User: The target is a DUF1499 domain-containing protein from Nocardioides, possibly just one domain: MASRARNEFDVPASPAAVTDAVQRVVHDQGHRPVGQSPDGLQLAFVTKKTAFTWELETSVLITPTPQGSHVTIDLDTQPGRPKALLDGRKNKKAAQRLADEIQAALA

The starting binder is a nanobody: QVQLQESGGGLVQPGGSLRLSCAASGSISDDTVVGWYRQAPGKQREPVAISLFRRFLTYAEPVKGRFTISRDNAQNKVYLQMNSLKPEDTAVYYCWLNPNWDPAGSWGQGTQVTVSS

Predicted starting complex, target first:
Amino acid sequence: MASRARNEFDVPASPAAVTDAVQRVVHDQGHRPVGQSPDGLQLAFVTKKTAFTWELETSVLITPTPQGSHVTIDLDTQPGRPKALLDGRKNKKAAQRLADEIQAALA
Amino acid sequence: QVQLQESGGGLVQPGGSLRLSCAASGSISDDTVVGWYRQAPGKQREPVAISLFRRFLTYAEPVKGRFTISRDNAQNKVYLQMNSLKPEDTAVYYCWLNPNWDPAGSWGQGTQVTVSS
Repeated sequence: MASRARNEFDVPASPAAVTDAVQRVVHDQGHRPVGQSPDGLQLAFVTKKTAFTWELETSVLITPTPQGSHVTIDLDTQPGRPKALLDGRKNKKAAQRLADEIQAALA
Repeated sequence: QVQLQESGGGLVQPGGSLRLSCAASGSISDDTVVGWYRQAPGKQREPVAISLFRRFLTYAEPVKGRFTISRDNAQNKVYLQMNSLKPEDTAVYYCWLNPNWDPAGSWGQGTQVTVSS
């Protein structure tokens, strides 16, 4: 899909620490938690609407690595919303912002 | 507490197909996190397929391209279509869902899938 965006990064933090950081970011930024997998390694939430962005359906997947964790963020505009010019660019920036916030919460 | 009942398991030859169903006693929506897990004898329960919203789908590597998770929210059902089955797919399959942001979620009782000649 043209509006779907992904960001991936590695961190030297355990998967459990990353799960906790994601949950803190969701709470602190006012995003709406939807749920998570039983092992806590897949998290779903909807980002808070801003003046410039719609709510985004967001998935975070945490994969253990020998050095810590690999984190994959996928997000997209909710289905049925009119597609706007530059949705792909805005969603890419939103994914990068989430990545930055998660990494800051781990620091 | 949402109750879950799996069905559709059984004995099938390698290369065959099965469709598992999971009936939920309560409402499910696109915001319900749903999944299928499996446990082979002597092994830990492992994820098979997980759906975040309707369209963020994650599959375990051994089943990619062969299994498809889907849902019918109107009927409160979750499905797992299993194609090209292999003996290594032999396990008890459990559905799981989190319909109300319950951190514990709900698990089904399981349905046995046996892939054997």

Where does it sit?

Reply: Mainly across the target's strands, around Val34, Ala44 and Glu57, and against nearby loops. CDR2 supplies much of the contact, alongside CDR1, CDR3 and the framework. Numbering is sequential along each chain, not by an antibody scheme. All structures and outcomes here are predictions, not measurements. Each design changes the incumbent, the best binder so far, and replaces it only by improving on it.

User: Up, down or flat: binding after Phe56→Thr and Thr58→Ser in CDR2?

Reply: Predicted down. Phe56 lies against target Arg4, Glu57, Ser59, Asp74 and Leu75, whereas threonine only grazes Ser59. Ser58 keeps the hydrogen bond to target Gln42 but loses the packing. Both side chains shrink, so lost surface is the likely cost.

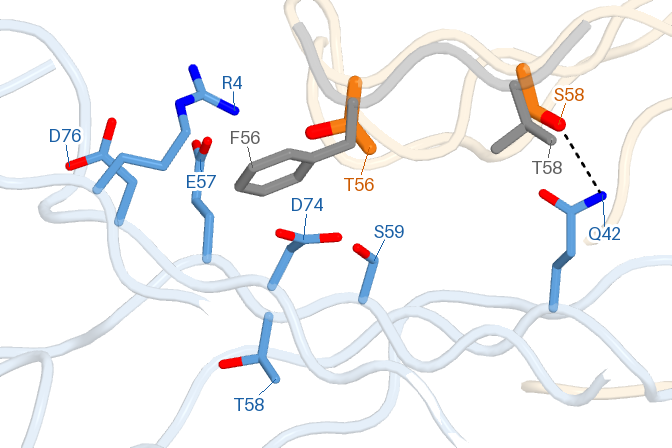
Phe56→Thr and Thr58→Ser near target Arg4, Gln42 and Ser59, with old side chains gray, new ones orange and target residues blue. In every panel, a dashed line is a polar contact in that particular model; only those that persist from model to model count as bonds in the text.

User: Is Phe53→Ile in CDR2, with Asn98→Phe and Trp101→Ser in CDR3, a gain or a loss?

Reply: A large predicted loss. Phe53 normally covers target Val34, Ala44, Phe45, Val46 and Glu57, Trp101 touches Val34, and Asn98 contributes little contact. The new design has no reliable placement, so there are no new contacts to explain it.

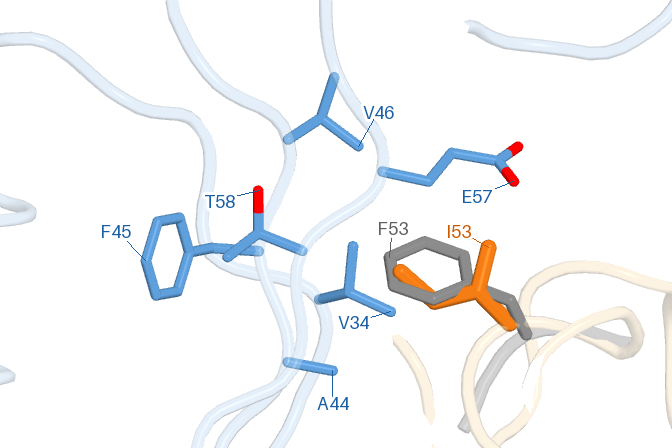
Phe53→Ile near target Val34, Ala44 and Val46.

User: Would Phe53→Ile alone make the binder better?

Reply: Probably not; it is predicted to be worse. Isoleucine keeps target Val34, Ala44 and Glu57 but misses Phe45 and Val46. This largely hydrophobic patch seems to need a ring's breadth. The drop is smaller than before, so the CDR3 changes probably added harm.

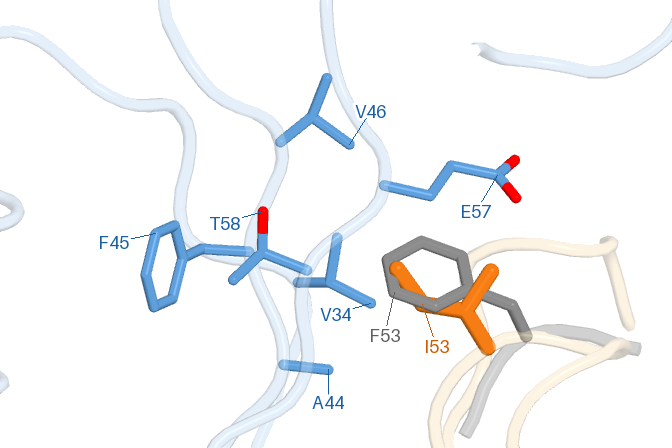
Phe53→Ile beside target Ala44, Phe45 and Val46.

User: Which way does binding go with Phe53→Gln and Arg55→Met?

Reply: Sharply down in the prediction, with no dependable pose. Arg55, also in CDR2, forms salt bridges with target Glu57 and Asp76 and hydrogen-bonds to the Thr77 backbone. Neutral methionine cannot replace those, and glutamine puts a polar group where the ring was.

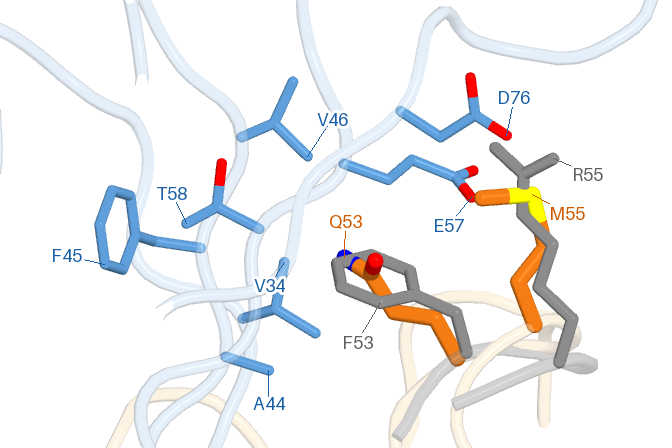
Arg55→Met and Phe53→Gln near target Val34, Glu57 and Asp76.

User: Gain or loss for Phe53→Leu, Arg55→Leu and Phe56→Thr?

Reply: A large computed loss. Leu53 misses target Phe45 and Val46. Leu55 touches the acidic pair but cannot form salt bridges, and Thr56 trades broad packing for a hydrogen bond to target Ser59. Any of the three could contribute.

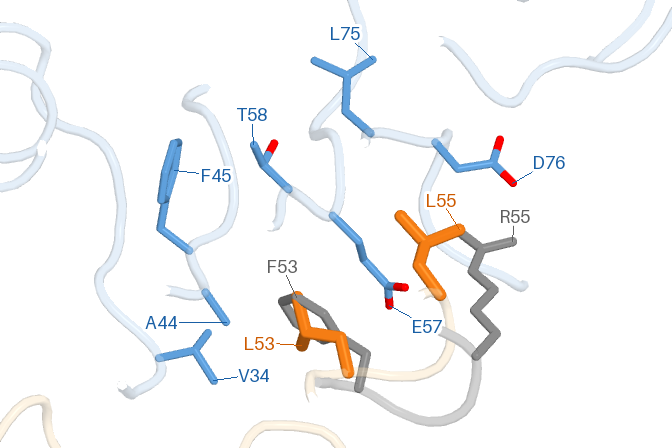
Arg55→Leu and Phe53→Leu near target Phe45, Glu57 and Asp76.

User: Would Leu52→Pro in CDR2 help?

Reply: Probably not; modelled binding is weaker. Leucine rests on target Ala44 and Ser59, while proline reaches only Gln42 and may constrain the loop. New contacts from binder Trp101 apparently do not compensate.

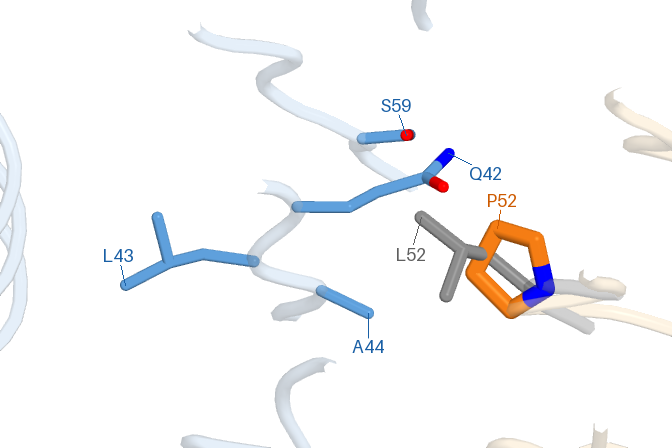
Leu52→Pro near target Gln42, Ala44 and Ser59.

User: Up, down or flat after Asp31→Glu in CDR1 and Ile50→Val in CDR2?

Reply: Predicted up, making this the incumbent. Glu31 keeps the salt bridge to target Arg32 and the packing on Val34, but no longer sits near negatively charged Glu57. Val50 still touches target Gln42. Reduced repulsion is plausible, though neither change is tested alone.

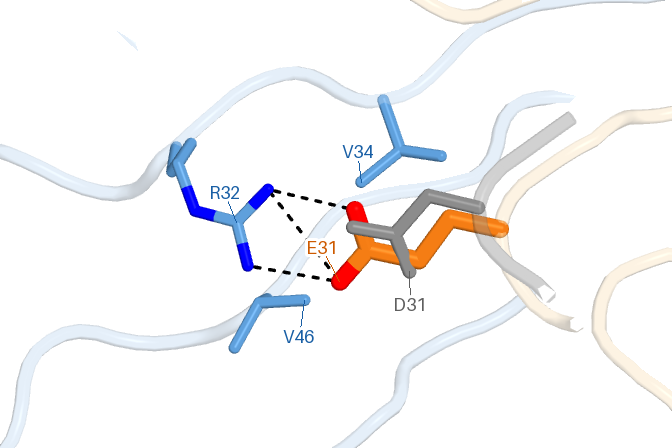
Asp31→Glu beside target Arg32 and Val34.

User: Is Thr58→Asn, with Pro99→Arg and Asp102→Ser in CDR3, a gain or a loss?

Reply: A predicted gain, and all three carry forward. Asn58 holds target Gln42 as threonine did, while Arg99 and Ser102 merely brush the target. Their neighbours gain more: Asn98 meets target Gln36, Asn100 forms a backbone-to-backbone hydrogen bond with Val34, and Trp101 reaches Val26. CDR3 may be settling more closely.

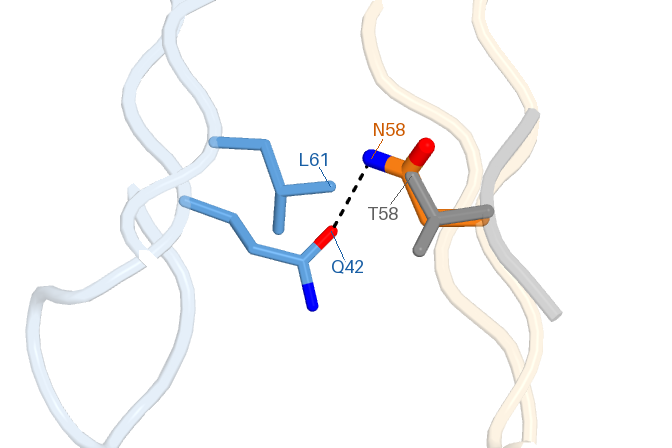
Thr58→Asn beside target Gln42 and Leu61.

User: Would Leu52→Lys, Phe53→Tyr and Asn58→Tyr improve it?

Reply: Probably not; predicted binding is about the same, so the incumbent stays. Lys52 preserves leucine's packing and adds hydrogen bonds to target Gln42 and Ser59. Tyr53 covers less but bonds to the target's Phe45 backbone. Tyr58 loses the Gln42 hydrogen bond and adds packing on target Leu61. These trades may cancel.

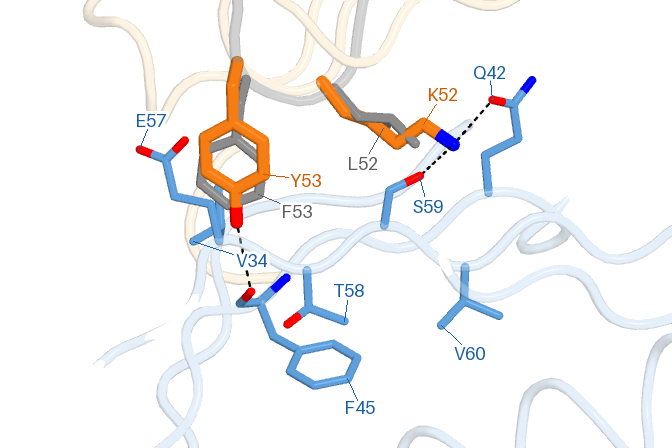
Phe53→Tyr and Leu52→Lys near target Gln42, Phe45 and Ser59.

User: Which direction for Phe56→Leu, Asn100→Asp and Ser102→Pro?

Reply: Down, by prediction. Leu56 keeps most of the ring's partners, exchanging target Leu75 for Thr58. Asp100 retains the backbone bond and Pro102 still skims target Gln36, but binder Asn98 and Trp101 stop packing on Gln36. The cost could lie in either loop.

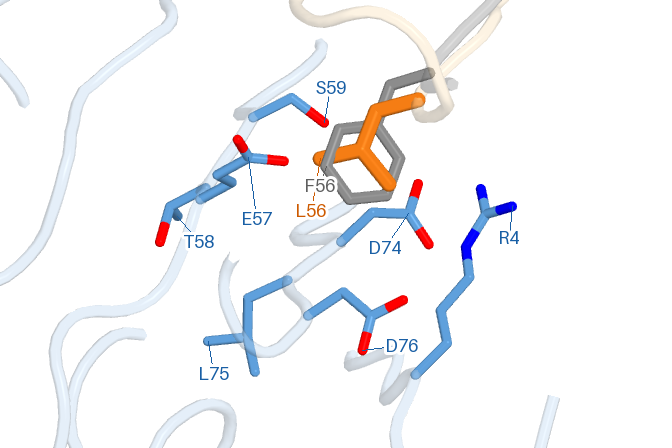
Phe56→Leu near target Arg4, Asp74 and Leu75.

User: Is reversing one change, Ser102→Asp, a gain or a loss?

Reply: Seemingly neither; a predicted wash, so serine stays. It only grazes target Gln36, and aspartate makes no lasting contact. The earlier gain therefore probably owes more to Asn58 or Arg99.

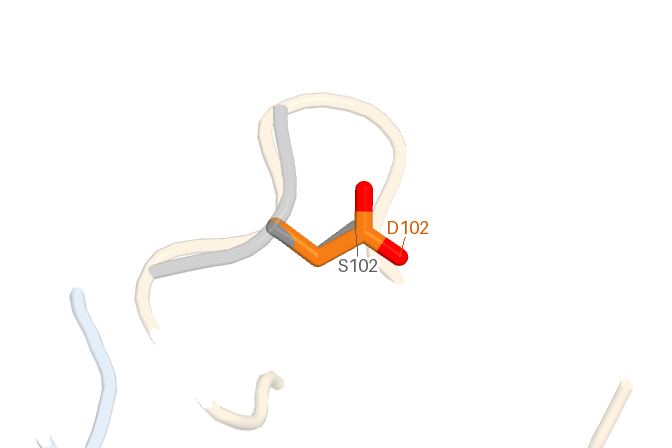
Ser102→Asp, with no target residue close enough to draw.

User: Would Leu52→Ile, Arg55→Asp and Trp101→Tyr make it better?

Reply: Probably not; the prediction is worse. Ile52 keeps only target Ala44. Asp55 pairs with target Arg4 but gives up the bridges to Glu57 and Asp76. The incumbent's Trp101 packs on target Gln23, Val26, Pro33, Gly35, Gln36, Leu43 and Phe45, with backbone hydrogen bonds too. Tyrosine touches just Pro33 and Val34.

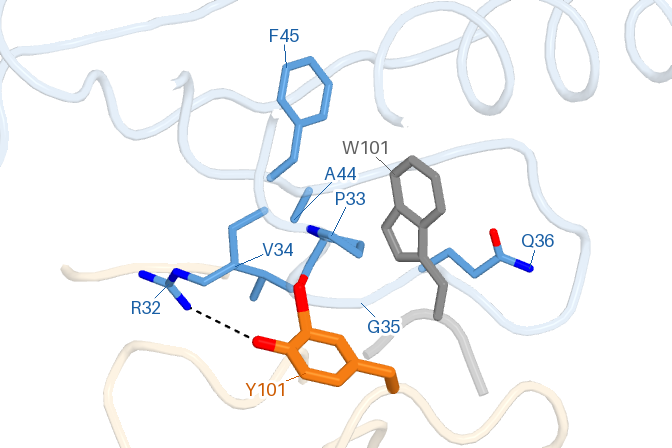
Trp101→Tyr near target Pro33, Val34 and Gly35.

User: Up, down or flat with Phe53→Arg and Trp101→Asp?

Reply: Far down, as modelled. Arg53 gains a salt bridge to target Glu57, but loses most of the ring's packing and approaches positively charged Arg32. Small, charged Asp101 holds nothing in the hydrophobic area tryptophan occupied.

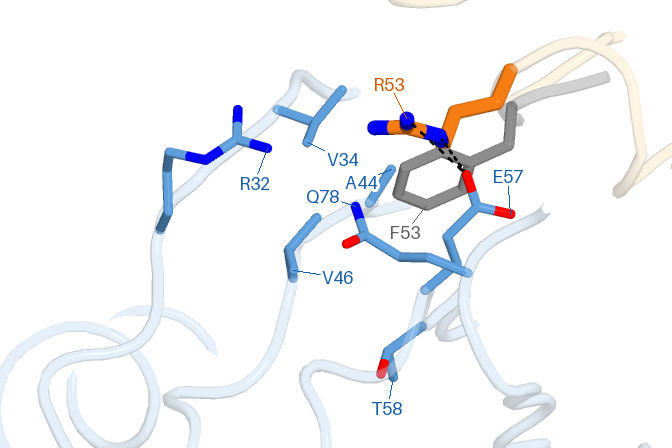
Phe53→Arg near target Arg32, Val34 and Glu57.

User: Gain or loss for Gly105→Ala in CDR3?

Reply: A predicted gain, giving a new incumbent. Glycine has no stable contact, and alanine only just reaches target Pro38, which explains little. Alanine's narrower backbone freedom might steady the loop.

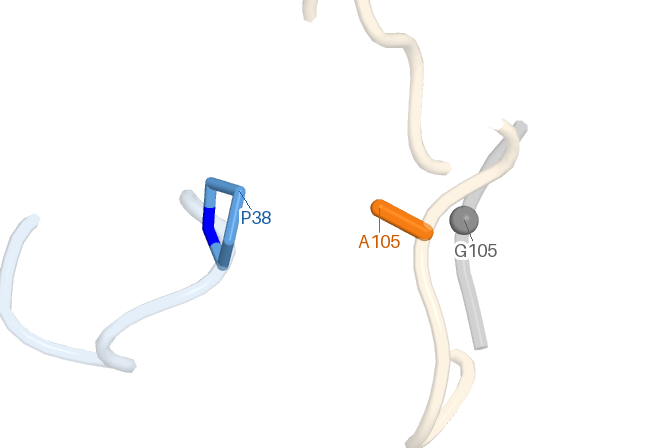
Gly105→Ala near target Pro38.

User: Would Val33→Gln in CDR1 help?

Reply: Probably not; expected binding falls. Glutamine keeps valine's contact with target Gly35 and adds Ala44. However, binder Leu52 loses Ala44, Asn58 loses packing on Gln42, and Trp101 loses its bond to the Gly35 backbone. The longer side chain seems to crowd its neighbours.

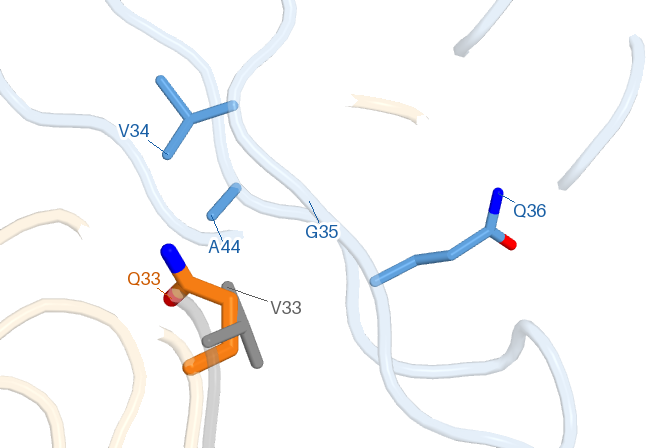
Val33→Gln near target Gly35 and Ala44.

User: Which way for Glu31→Val and Trp101→Phe?

Reply: Predicted down. Val31 loses the target's Arg32 salt bridge and Val34 contact. Phe101 packs on the same residues as tryptophan, but lacks its ring NH, and the position's hydrogen bonds disappear. Either polar loss could matter.

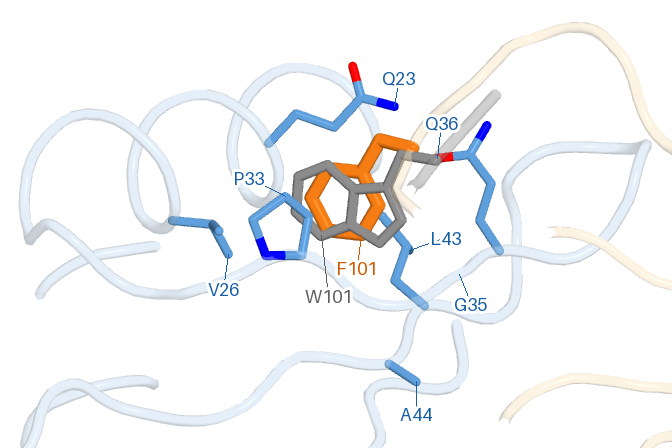
Trp101→Phe near target Val26, Gly35 and Ala44.

User: Are Phe53→Arg, Arg99→Asn and Asn100→Phe a gain or a loss?

Reply: A large predicted loss. Arg53 again bridges to target Glu57 near Arg32, abandoning the hydrophobic patch. Asn99 and Phe100 make no lasting contacts, and the backbone bond to target Val34 disappears. Both designs with Arg53 fare badly, though neither isolates it.

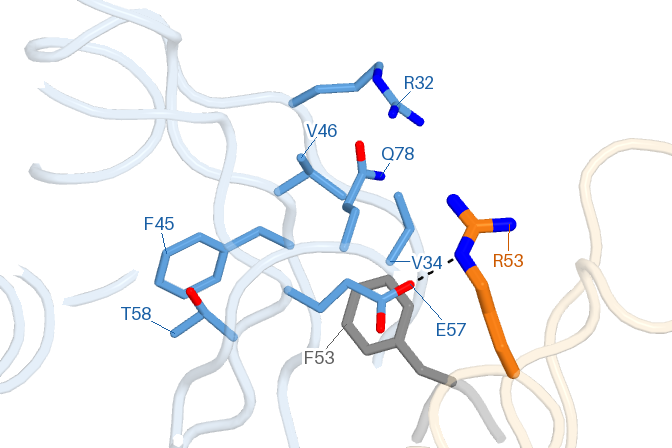
Phe53→Arg near target Arg32, Val46 and Glu57.

User: Which design is best overall?

Reply: The one carrying Asp31→Glu, Ile50→Val, Thr58→Asn, Pro99→Arg, Asp102→Ser and Gly105→Ala. It is predicted to bind far better than the start, with a confidently modelled interface: QVQLQESGGGLVQPGGSLRLSCAASGSISDETVVGWYRQAPGKQREPVAVSLFRRFLNYAEPVKGRFTISRDNAQNKVYLQMNSLKPEDTAVYYCWLNRNWSPAASWGQGTQVTVSS

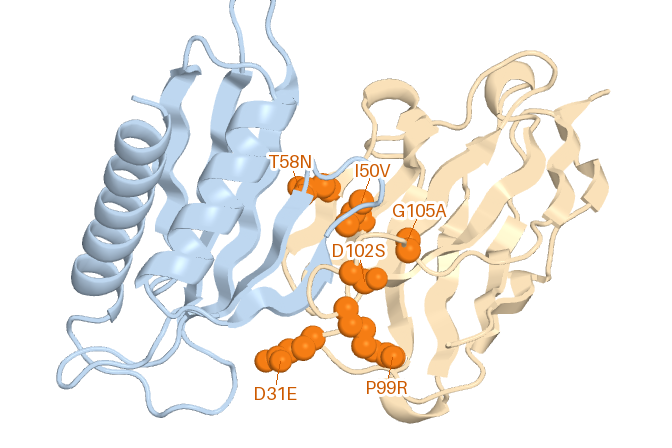
The final complex, with the target pale blue, the binder pale orange and changed side chains as orange spheres.

User: What does this target want from a binder?

Reply: The predictions favor an aromatic ring at binder position 53 over target Val34, Ala44 and Val46, phenylalanine at 56, and tryptophan at 101 for both packing and hydrogen bonding. They favor complementary charges: Arg55 against target Glu57 and Asp76, and Glu31 against Arg32. Position 52 suits a side chain reaching target Ala44 and Ser59, 33 a compact one, and 105 alanine over glycine. The best design also bonds Asn58 to target Gln42 and Asn100 to the Val34 backbone, while Tyr37, Trp96 and Trp107 pack on Pro38.

They disfavor losing the ring at 53, proline at 52 and glutamine at 33. Designs that remove Arg55's positive charge or shrink Phe56 or Trp101 also fare worse, although those changes always come with others.